Engineering an antibody Fv against a Saccharopolyspora GAF domain-containing protein

The antibody in this example covers a patch of helices, strand and loops on a GAF domain-containing protein from Saccharopolyspora, where aromatic and aliphatic side chains lie among charged ones. All structures and binding outcomes here are computed, not measured.

Target sequence: MTTSRTSPAITRLSELLRRVPRADMAVLGTTAPVAAVLAHTDERARALEAEQLLLGRGPSVEVAASQRAVLADLHEIRTYWTDFARRARELRLHSLLIVPLEPAFPSGALSLYAHRSRAFDEADEDVVRRNLHALARR

Starting design: VH: QVQLVQSGAEVKKPGASVKVSCKAFGYTFTDYAIHWVRQAPGQGLEWVGWIYPKFGLTNYAQKFQGRVTMTRDTSISTAYMELSRLRSDDTAVYYCARGVGDNNDLDIWGQGTMVTVSS VL: DIQMTQSPSSVSASVGDRVTIACRASESIRSYLNWYQQRPGKAPQLLIYAANKLQSGVPSRFSGSGSGTDFTLTINSLQPEDFATYYCQQSKGLLVTFGGGTKLEIK

The predicted pose of the binder on its target:
């Protein structure tokens, strides 16, 4: 990902993050045609995404592939994604909401993380889904 | 003690569908992935797909995309694979297997379900 | 997709021999490779995971090695019960693939 702090993608991601006040950070990644972190609001989220993309495994990669969201606490996922869960725990991230991108981004996901357990619910997921189109402009 | 038990053999005509079940015993079903792998007579192993029972996430081999559906019923610790529009070259033993770790280490296998597709 | 090529497709050996079976990935899979044994008429059984780690209950005469794209399964001091077909499987990507198998026949 670029280090530009004025990137339109970073700005749009920050605007979306403000609509989910219980989220502490967000990252936008793609797995195709080339694996890349497209935008992030925090280096910790970027690192988690980059590590998944490097391995070709992890909740954001697998949400993108399956086209089904994951809303969970860290302890609920550690038997599926052991390496990811260990790394997230080191970063003190305990809740995740990961949503597949709209068809305009067929191999991607938006990941939201929080320090607190049980930070997210279905209303947060609905807010995210209603605003995914904003990530596609420009 | 830890085991996967599959439904019995099936004989189907071309164009039909088949649904194979895989019941888990001796471990927490929602903690591990279930993979489906098939083996045509005299042939090697072919991966069909997986499901994460906790979340319902699925991923299918490209060859089966559009014809396979993997589901589960967590209340009875059972996974299902349904394959539609059957052809004679779908004749195979279908295995379910438990995935461990970051998935894909298939450490416990069901006994297999023979599905025969003939006219 | 990551393609797995096994060689040889079959091998004949005597009890007591050392046998090696090769598996090659079309791209680096690091150490995300598993080996399975399938006896005739039975479901496969996991032998080796993470390229070189022995599954619980598997005899120590089995070992795995390699990383990246080239992997081997070694059976030291072949026993009559080792007569089976062996498969490698990559476990790096979301799409699992198996090698074509190696049939081990006892002379």
């Amino acid at each position: 990902m670029t280090t530009s702090r004025t990137s339109p993608a970073i700005t749009r991601l920050s605007e979306l993050l403000r609509r989910v006040p219980r989220a502490d950070m967000a990252v936008l990644g793609t797995t195709a045609p080339v694996a890349a972190v497209l935008a992030h609001t925090d280096e910790r989220a970027r690192a988690l995404e980059a590590e998944q993309l490097l391995l070709g495994r992890g909740p954001s990669v697998e949400v993108a592939a399956s086209q089904r969201a994951v809303l969970a606490d860290l302890h609920e996922i550690r038997t599926y994604w052991t390496d990811f869960a260990r790394r997230a725990r080191e970063l003190r991230l305990h809740s995740l909401l990961i949503v597949p991108l709209e068809p305009a981004f067929p191999s991607g996901a938006l990941s939201l993380y929080a320090h607190r357990s049980r930070a997210f619910d279905e209303a947060d997921e609905d807010v995210v889904r209603r605003n995914l189109h904003a990530l596609a402009r420009r | 003690q830890v085991q996967l038990v599959q439904s019995g053999a099936e004989v189907k005509k071309p164009g039909a569908s088949v649904k194979v079940s895989c019941k888990a015993f001796g471990y927490t079903f929602t903690d591990y992935a279930i993979h489906w792998v098939r083996q045509a007579p005299g042939q090697g192993l072919e991966w069909v797909g997986w499901i994460y029972p906790k979340f319902g996430l699925t991923n299918y081999a490209q060859k089966f995309q559009g014809r396979v559906t993997m589901t589960r019923d967590t209340s009875i610790s059972t996974a299902y694979m349904e394959l539609s529009r059957l052809r004679s070259d779908d004749t195979a033993v279908y295995y379910c297997a438990r995935g461990v770790g970051d998935n894909n280490d298939l450490d416990i296998w069901g006994q297999g379900t023979m599905v025969t597709v003939s006219s | 997709d990551i393609q797995m090529t096994q060689s040889p497709s079959s091998v004949s050996a005597s009890v007591g021999d050392r046998v090696t079976i090769a598996c090659r990935a079309s791209e680096s899979i690091r150490s995300y490779l598993n080996w399975y044994q399938q006896r005739p008429g039975k479901a496969p059984q996991l032998l080796i995971y993470a390229a070189n780690k022995l599954q619980s209950g598997v005899p120590s005469r089995f070992s795995g090695s390699g990383s990246g794209t080239d992997f081997t399964l070694t059976i030291n001091s072949l026993q009559p019960e080792d007569f089976a077909t062996y498969y490698c499987q990559q476990s790096k990507g979301l799409l699992v693939t198996f090698g074509g198998g190696t049939k081990l026949e006892i002379k």

Numbering is sequential along each chain and follows no antibody scheme. Binder residues carry the label VH or VL, and unlabelled residues belong to the target. At the start, CDR-H1 meets T79 and Y80, CDR-H2 spreads from E62 to W81, and CDR-H3 reaches R57, T82 and D83. VL covers L55, R57, V61 and E62.

Trial 1. VH Y52F/VL R30K is predicted to make the binder tighter than the starting design. In CDR-H2, VH F52 lacks the tyrosine hydroxyl and loses the hydrogen bond to E62, but still rests against Y80 and W81. The CDR-L1 change gives up only a glancing contact with L55. Hydrogen bonds shift elsewhere, with VH D102 gaining one to the Y80 backbone and VH N104 one to R57. Neither change can be credited alone, and both are carried forward.

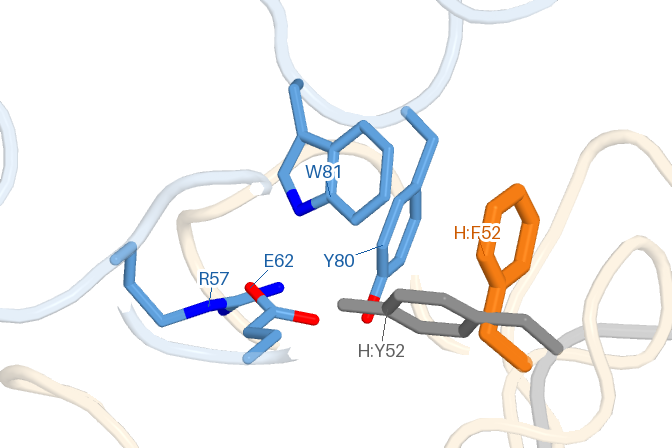
VH Y52F is shown with the old side chain gray, the new one orange, and target R57, E62, Y80 and W81 blue. These views use one predicted model apiece and draw its polar contacts as dashes; only those that persist from model to model count as bonds in the text.

Trial 2. The VL L95T variant, modelled with the target, appears to bind more strongly than the best design so far. Neither side chain at this CDR-L3 position makes lasting contact with the target, so the effect is presumably indirect. VH D31 and VH Y32 gain contacts with T79 while some CDR-H2 contacts lapse, which offers no clear explanation. The change is kept.

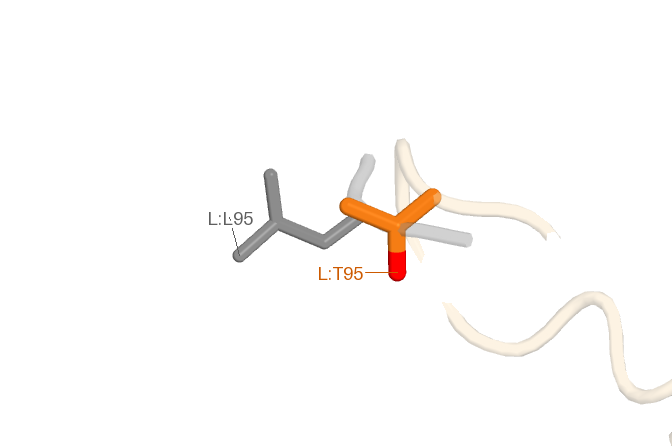
VL L95T is shown with no target residue near enough to draw.

Trial 3. VH F55Q is expected to weaken binding greatly. This CDR-H2 phenylalanine lies against V70, A72, I77 and W81, and without it the binder cannot be placed reliably. A polar amide is probably a poor substitute for a ring on so hydrophobic a patch. The phenylalanine stays.

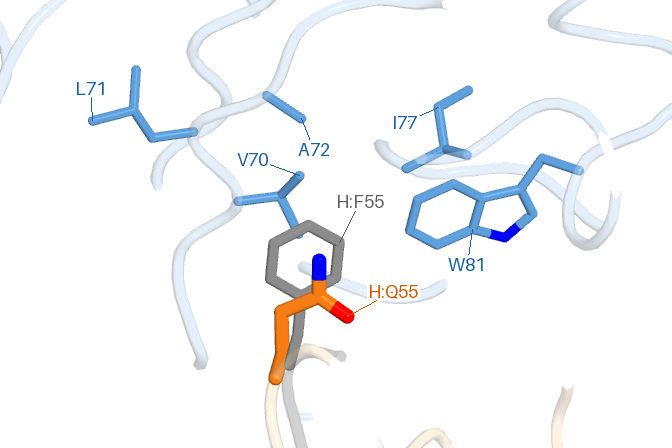
VH F55Q is laid onto the earlier design's pose beside target V70, A72, I77 and W81.

Trial 4. VH Y32T/L57D/D102Y is predicted to make the binder much looser. The antibody adopts a different pose, in which VH T32 leaves T79 and VH D57 forms a salt bridge with target R57 in place of the leucine's contacts with R68 and W81. VH Y102 lies on V70, I77, Y80 and W81, whereas the aspartate bonded to T82 and D83. The new contacts apparently fail to repay those lost, and the changes are discarded.

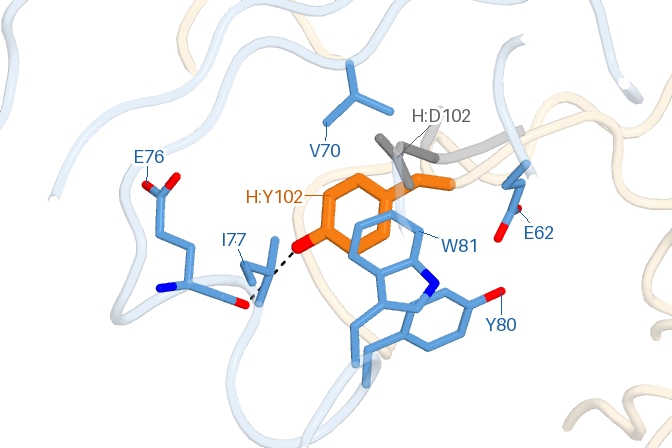
VH D102Y is shown near target E62, V70, I77, Y80 and W81, with the old binder laid onto the new pose.

Trial 5. Modelled on its own, VH D102Y seems to give a far weaker binder. The CDR-H3 aspartate forms a web of hydrogen bonds with R57, Y80, T82 and D83, and the tyrosine variant finds no dependable pose. A small carboxylate can accept bonds from a loop's backbone in a way that a bulky ring probably cannot. The aspartate is retained.

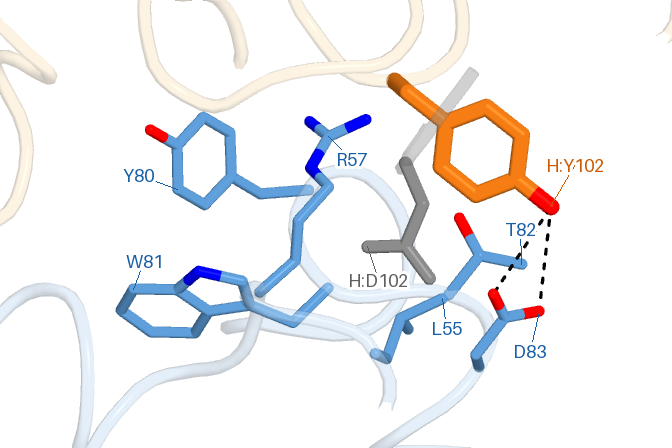
VH D102Y is shown with target R57, Y80, W81, T82 and D83.

Trial 6. VH K54H/VL L94S is expected to reduce binding sharply. VH K54 in CDR-H2 lies against E76, and VL L94 in CDR-L3 against E62. Histidine is shorter than lysine and mostly neutral, while serine offers little packing surface, so either could be costly. The variant's placement is too uncertain to say more, and both changes are dropped.

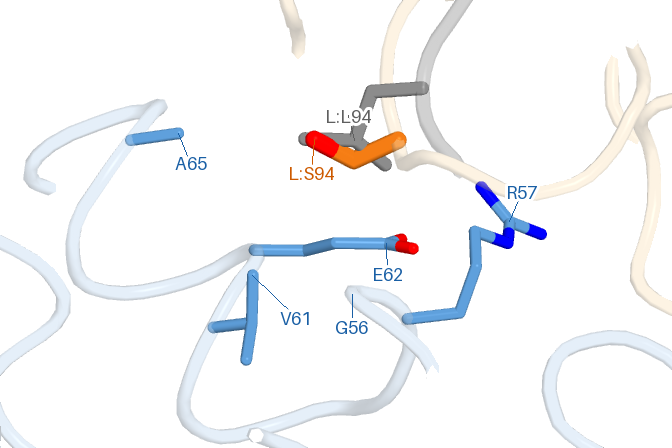
VL L94S is shown with target R57, V61, E62 and A65.

Trial 7. VH F52N/VH L57V/VL Y32L makes the binder much looser in the prediction. The original side chains touch Y80 (VH F52), R68 and W81 (VH L57), and L55 (VL Y32). Shrinking all three may remove too much packing, although no trustworthy complex emerges to confirm this. None is kept.

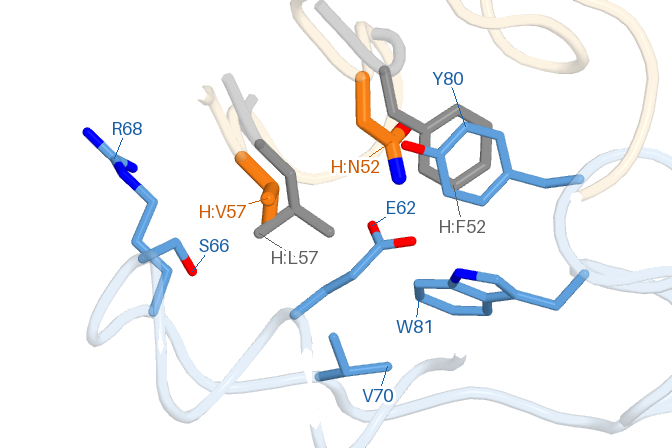
VH F52N/L57V is shown with target E62, S66, R68, V70, Y80 and W81.

Trial 8. The modelled VL K92Q/L94P variant appears to be a far weaker binder, and its pose is unresolved. VL K92 has no stable target contact to lose, whereas VL L94 meets E62. Proline might remove that contact or distort CDR-L3, but its effect is not isolated. The pair is set aside.

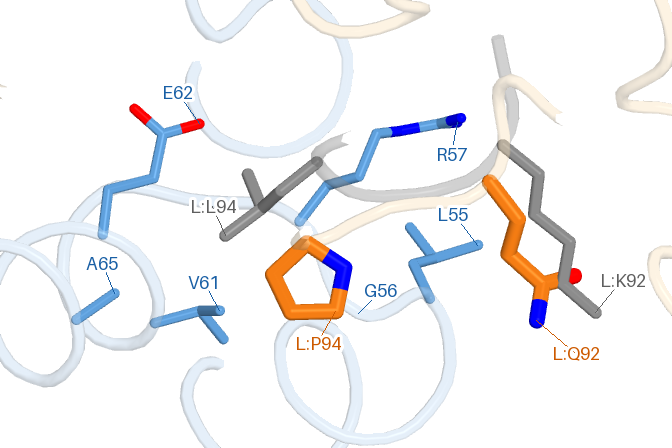
VL K92Q/L94P is shown with target L55, R57, V61 and E62.

Trial 9. VH A33M is expected to weaken binding severely. The CDR-H1 alanine sits directly against Y80, and the methionine variant has no convincing placement. There may be too little room here for a long side chain. Alanine stays.

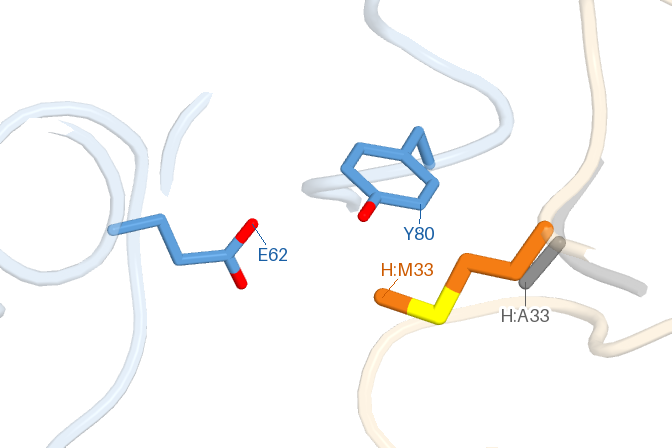
VH A33M is shown with target E62 and Y80.

Trial 10. VH Y32Q/A33M/G56F is computed to give a much looser binder. Here VH M33 does lie against Y80, and VH F56 adds packing with R68. However, VH Q32 only grazes T79, and the hydrogen bonds from VH D31 to T79 and VH W50 to Y80 disappear. The methionine is a plausible contributor given trial 9, and all three changes are discarded.

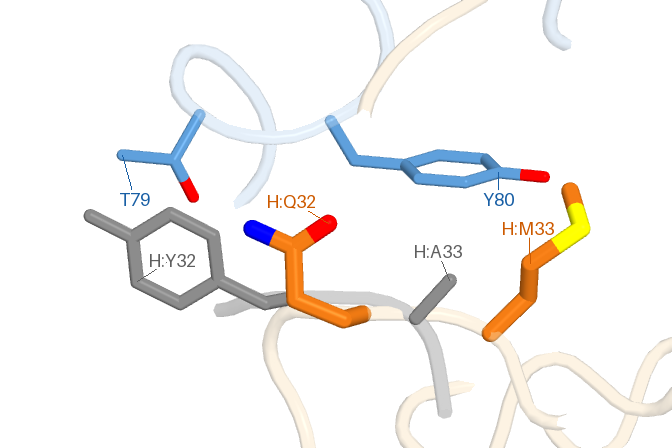
VH Y32Q/A33M is shown with target T79 and Y80.

Trial 11. The VH F52I/K54L variant, modelled in the complex, seems a far weaker binder. VH I52 reaches W81 as well as Y80, and VH L54 reaches Y80 as well as E76. Against this, VH Y32 leaves T79, VH A33 leaves Y80, and VH W50 loses its hydrogen bond to Y80. Those losses, or the removal of a positive charge beside E76, may outweigh the added packing. Neither change is kept.

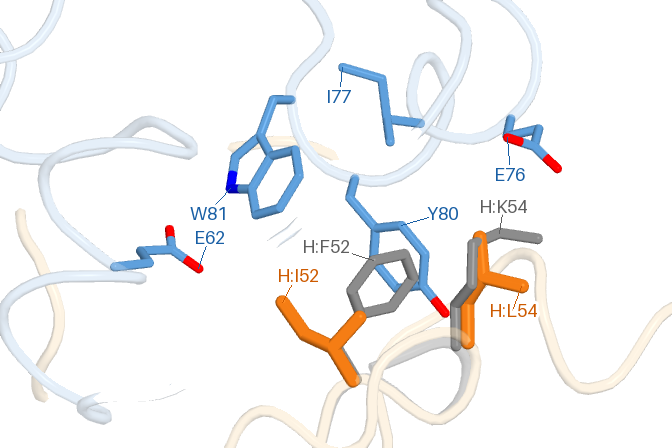
VH F52I/K54L is shown with target E62, E76, Y80 and W81.

Trial 12. VH Y32F/D102N/N104S is expected to impair binding greatly. VH F32 still meets T79, and VH S104, like the asparagine, only brushes R57. VH N102 keeps bonds to R57 and T82 but loses those to the Y80 and D83 backbones, along with its packing against W81 and T82. This suggests that even an amide replaces the aspartate imperfectly, though the other changes may contribute. The set is dropped.

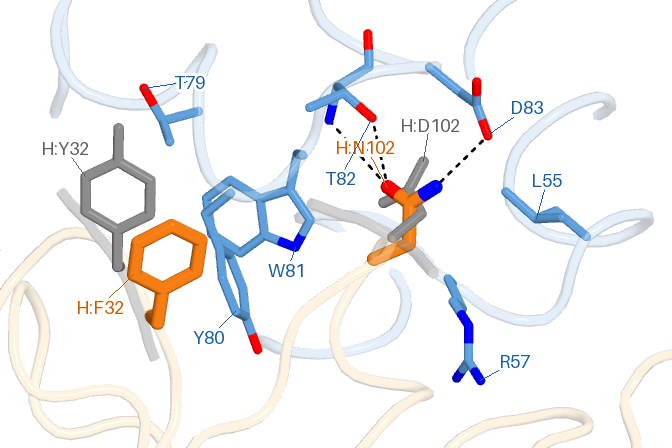
VH Y32F/D102N is shown with target R57, T79, Y80, T82 and D83.

Trial 13. VH F55I/VL L94W is predicted to make the binder far looser, with no reliable pose. Isoleucine is hydrophobic but may not span V70, A72, I77 and W81 as the ring does, while tryptophan may crowd the leucine's site beside E62. The two effects cannot be separated, and both changes are rejected.

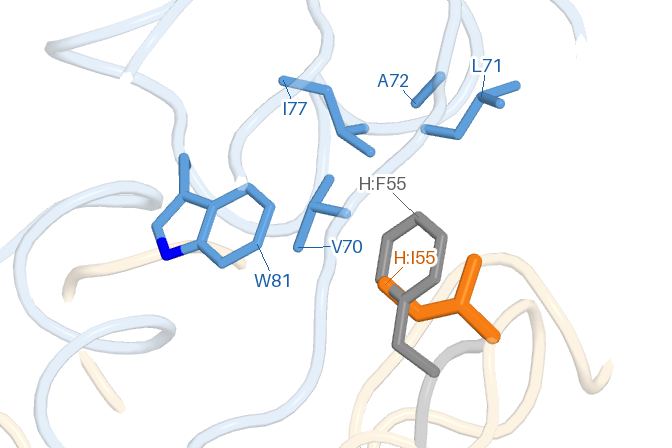
VH F55I is shown with target V70, A72, I77 and W81.

Trial 14. The modelled VH K54L/VH D105L/VL T95L variant appears to bind much more weakly. Of the three original residues, only VH K54 steadily touches the target, at E76. The variant removes that lysine and also reverses trial 2, but its structure is too uncertain to apportion the loss. The best design so far stands.

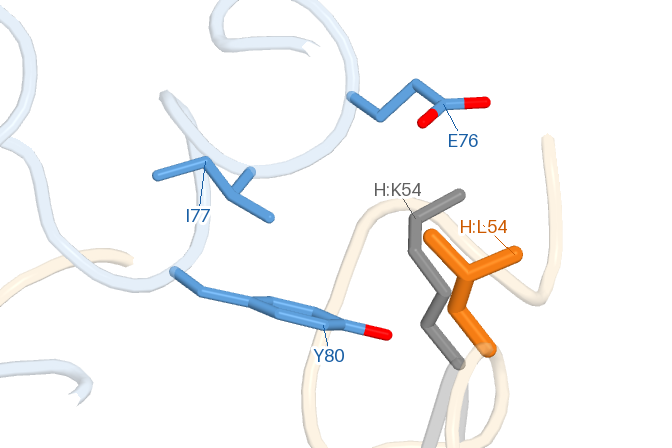
VH K54L is shown with target E76, I77 and Y80.

Trial 15. VH A33D is expected to weaken binding greatly. No well-defined complex results, perhaps because a carboxylate is costly to bury where the alanine meets Y80. Together with trial 9, this points to a small nonpolar residue here, and alanine is retained.

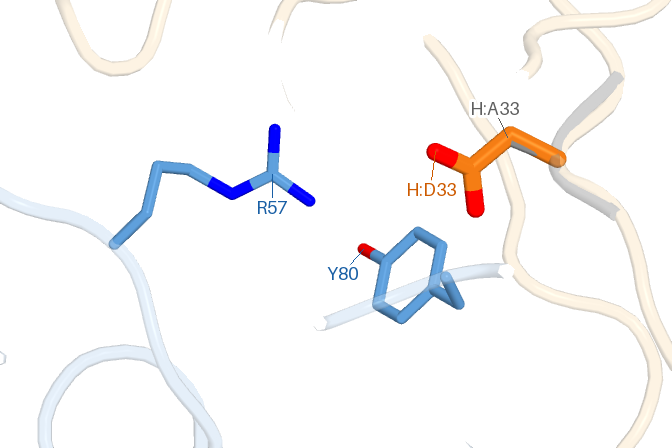
VH A33D is laid onto the earlier design's pose beside target R57 and Y80.

Trial 16. VH F52K/VH N104D/VL Y32K is predicted to make the binder tighter. VH K52 preserves the packing against Y80 and adds a salt bridge to E62, a dual role suited to lysine's long carbon chain and charged tip. In CDR-H3, VH D104 turns a marginal contact with R57 into a second salt bridge, while VL K32 loses the tyrosine's contact with L55. The charge pairs probably explain the gain, although no change is isolated. All three are carried forward.

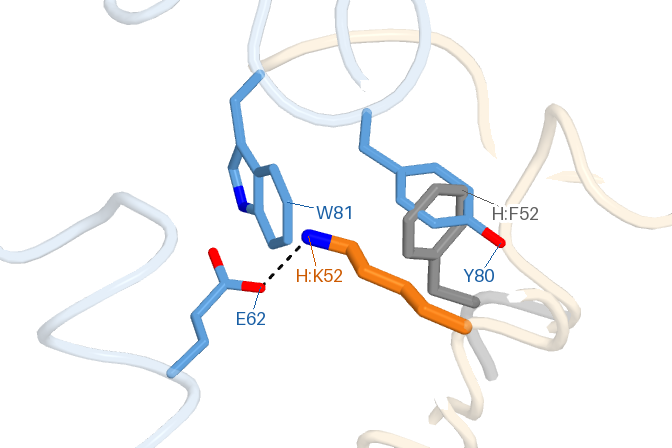
VH F52K is shown with target E62, Y80 and W81.

Trial 17. The VH K52L variant, modelled with the target, seems a far weaker binder. Leucine lies against Y80 and W81 but cannot pair with E62. Since this is the only change, the salt bridge appears to be worth more in this design than extra hydrophobic contact. Lysine stays.

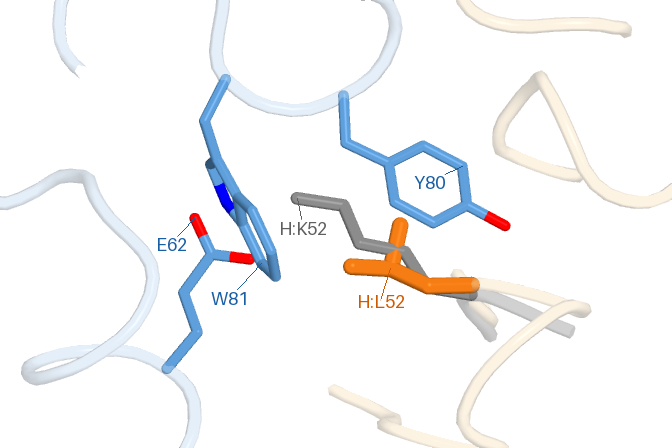
VH K52L is shown with target E62, Y80 and W81.

The best design overall comes from trial 16 and differs from the start by VH Y52K/N104D and VL R30K/Y32K/L95T. Its interface is modelled with confidence, and it is predicted to bind far better than the starting design.

Final design: VH: QVQLVQSGAEVKKPGASVKVSCKAFGYTFTDYAIHWVRQAPGQGLEWVGWIKPKFGLTNYAQKFQGRVTMTRDTSISTAYMELSRLRSDDTAVYYCARGVGDNDDLDIWGQGTMVTVSS VL: DIQMTQSPSSVSASVGDRVTIACRASESIKSKLNWYQQRPGKAPQLLIYAANKLQSGVPSRFSGSGSGTDFTLTINSLQPEDFATYYCQQSKGLTVTFGGGTKLEIK

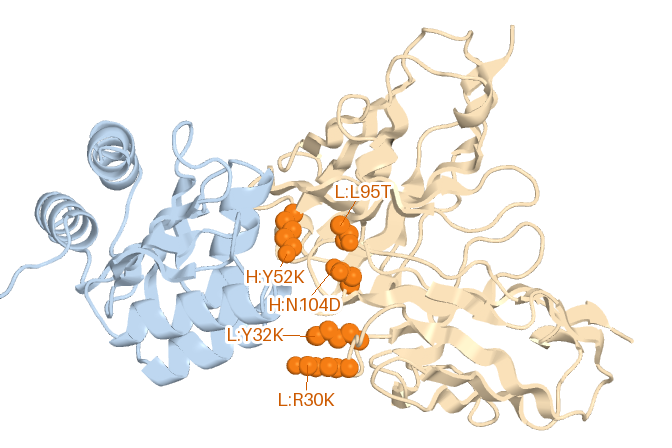
The final complex is shown with the target pale blue, the binder pale orange, and side chains that differ from the start as orange spheres.

Against this target, the predictions favor a hydrophobic core bordered by matched charges. An aromatic VH F55 and an aliphatic VH L57 cover the patch around V70 and W81, VH D102 bonds to the backbone of T82 and D83, and VL L94 lies against R57, V61 and E62. Around them, VH K52 pairs with E62, VH K54 with E76, and VH D104 with R57. The predictions also prefer threonine to leucine at VL 95, without a direct contact to explain it. The single changes argue against a polar residue at VH 55, a large ring at VH 102, a long or acidic side chain at VH 33, and trading the charge at VH 52 for packing alone.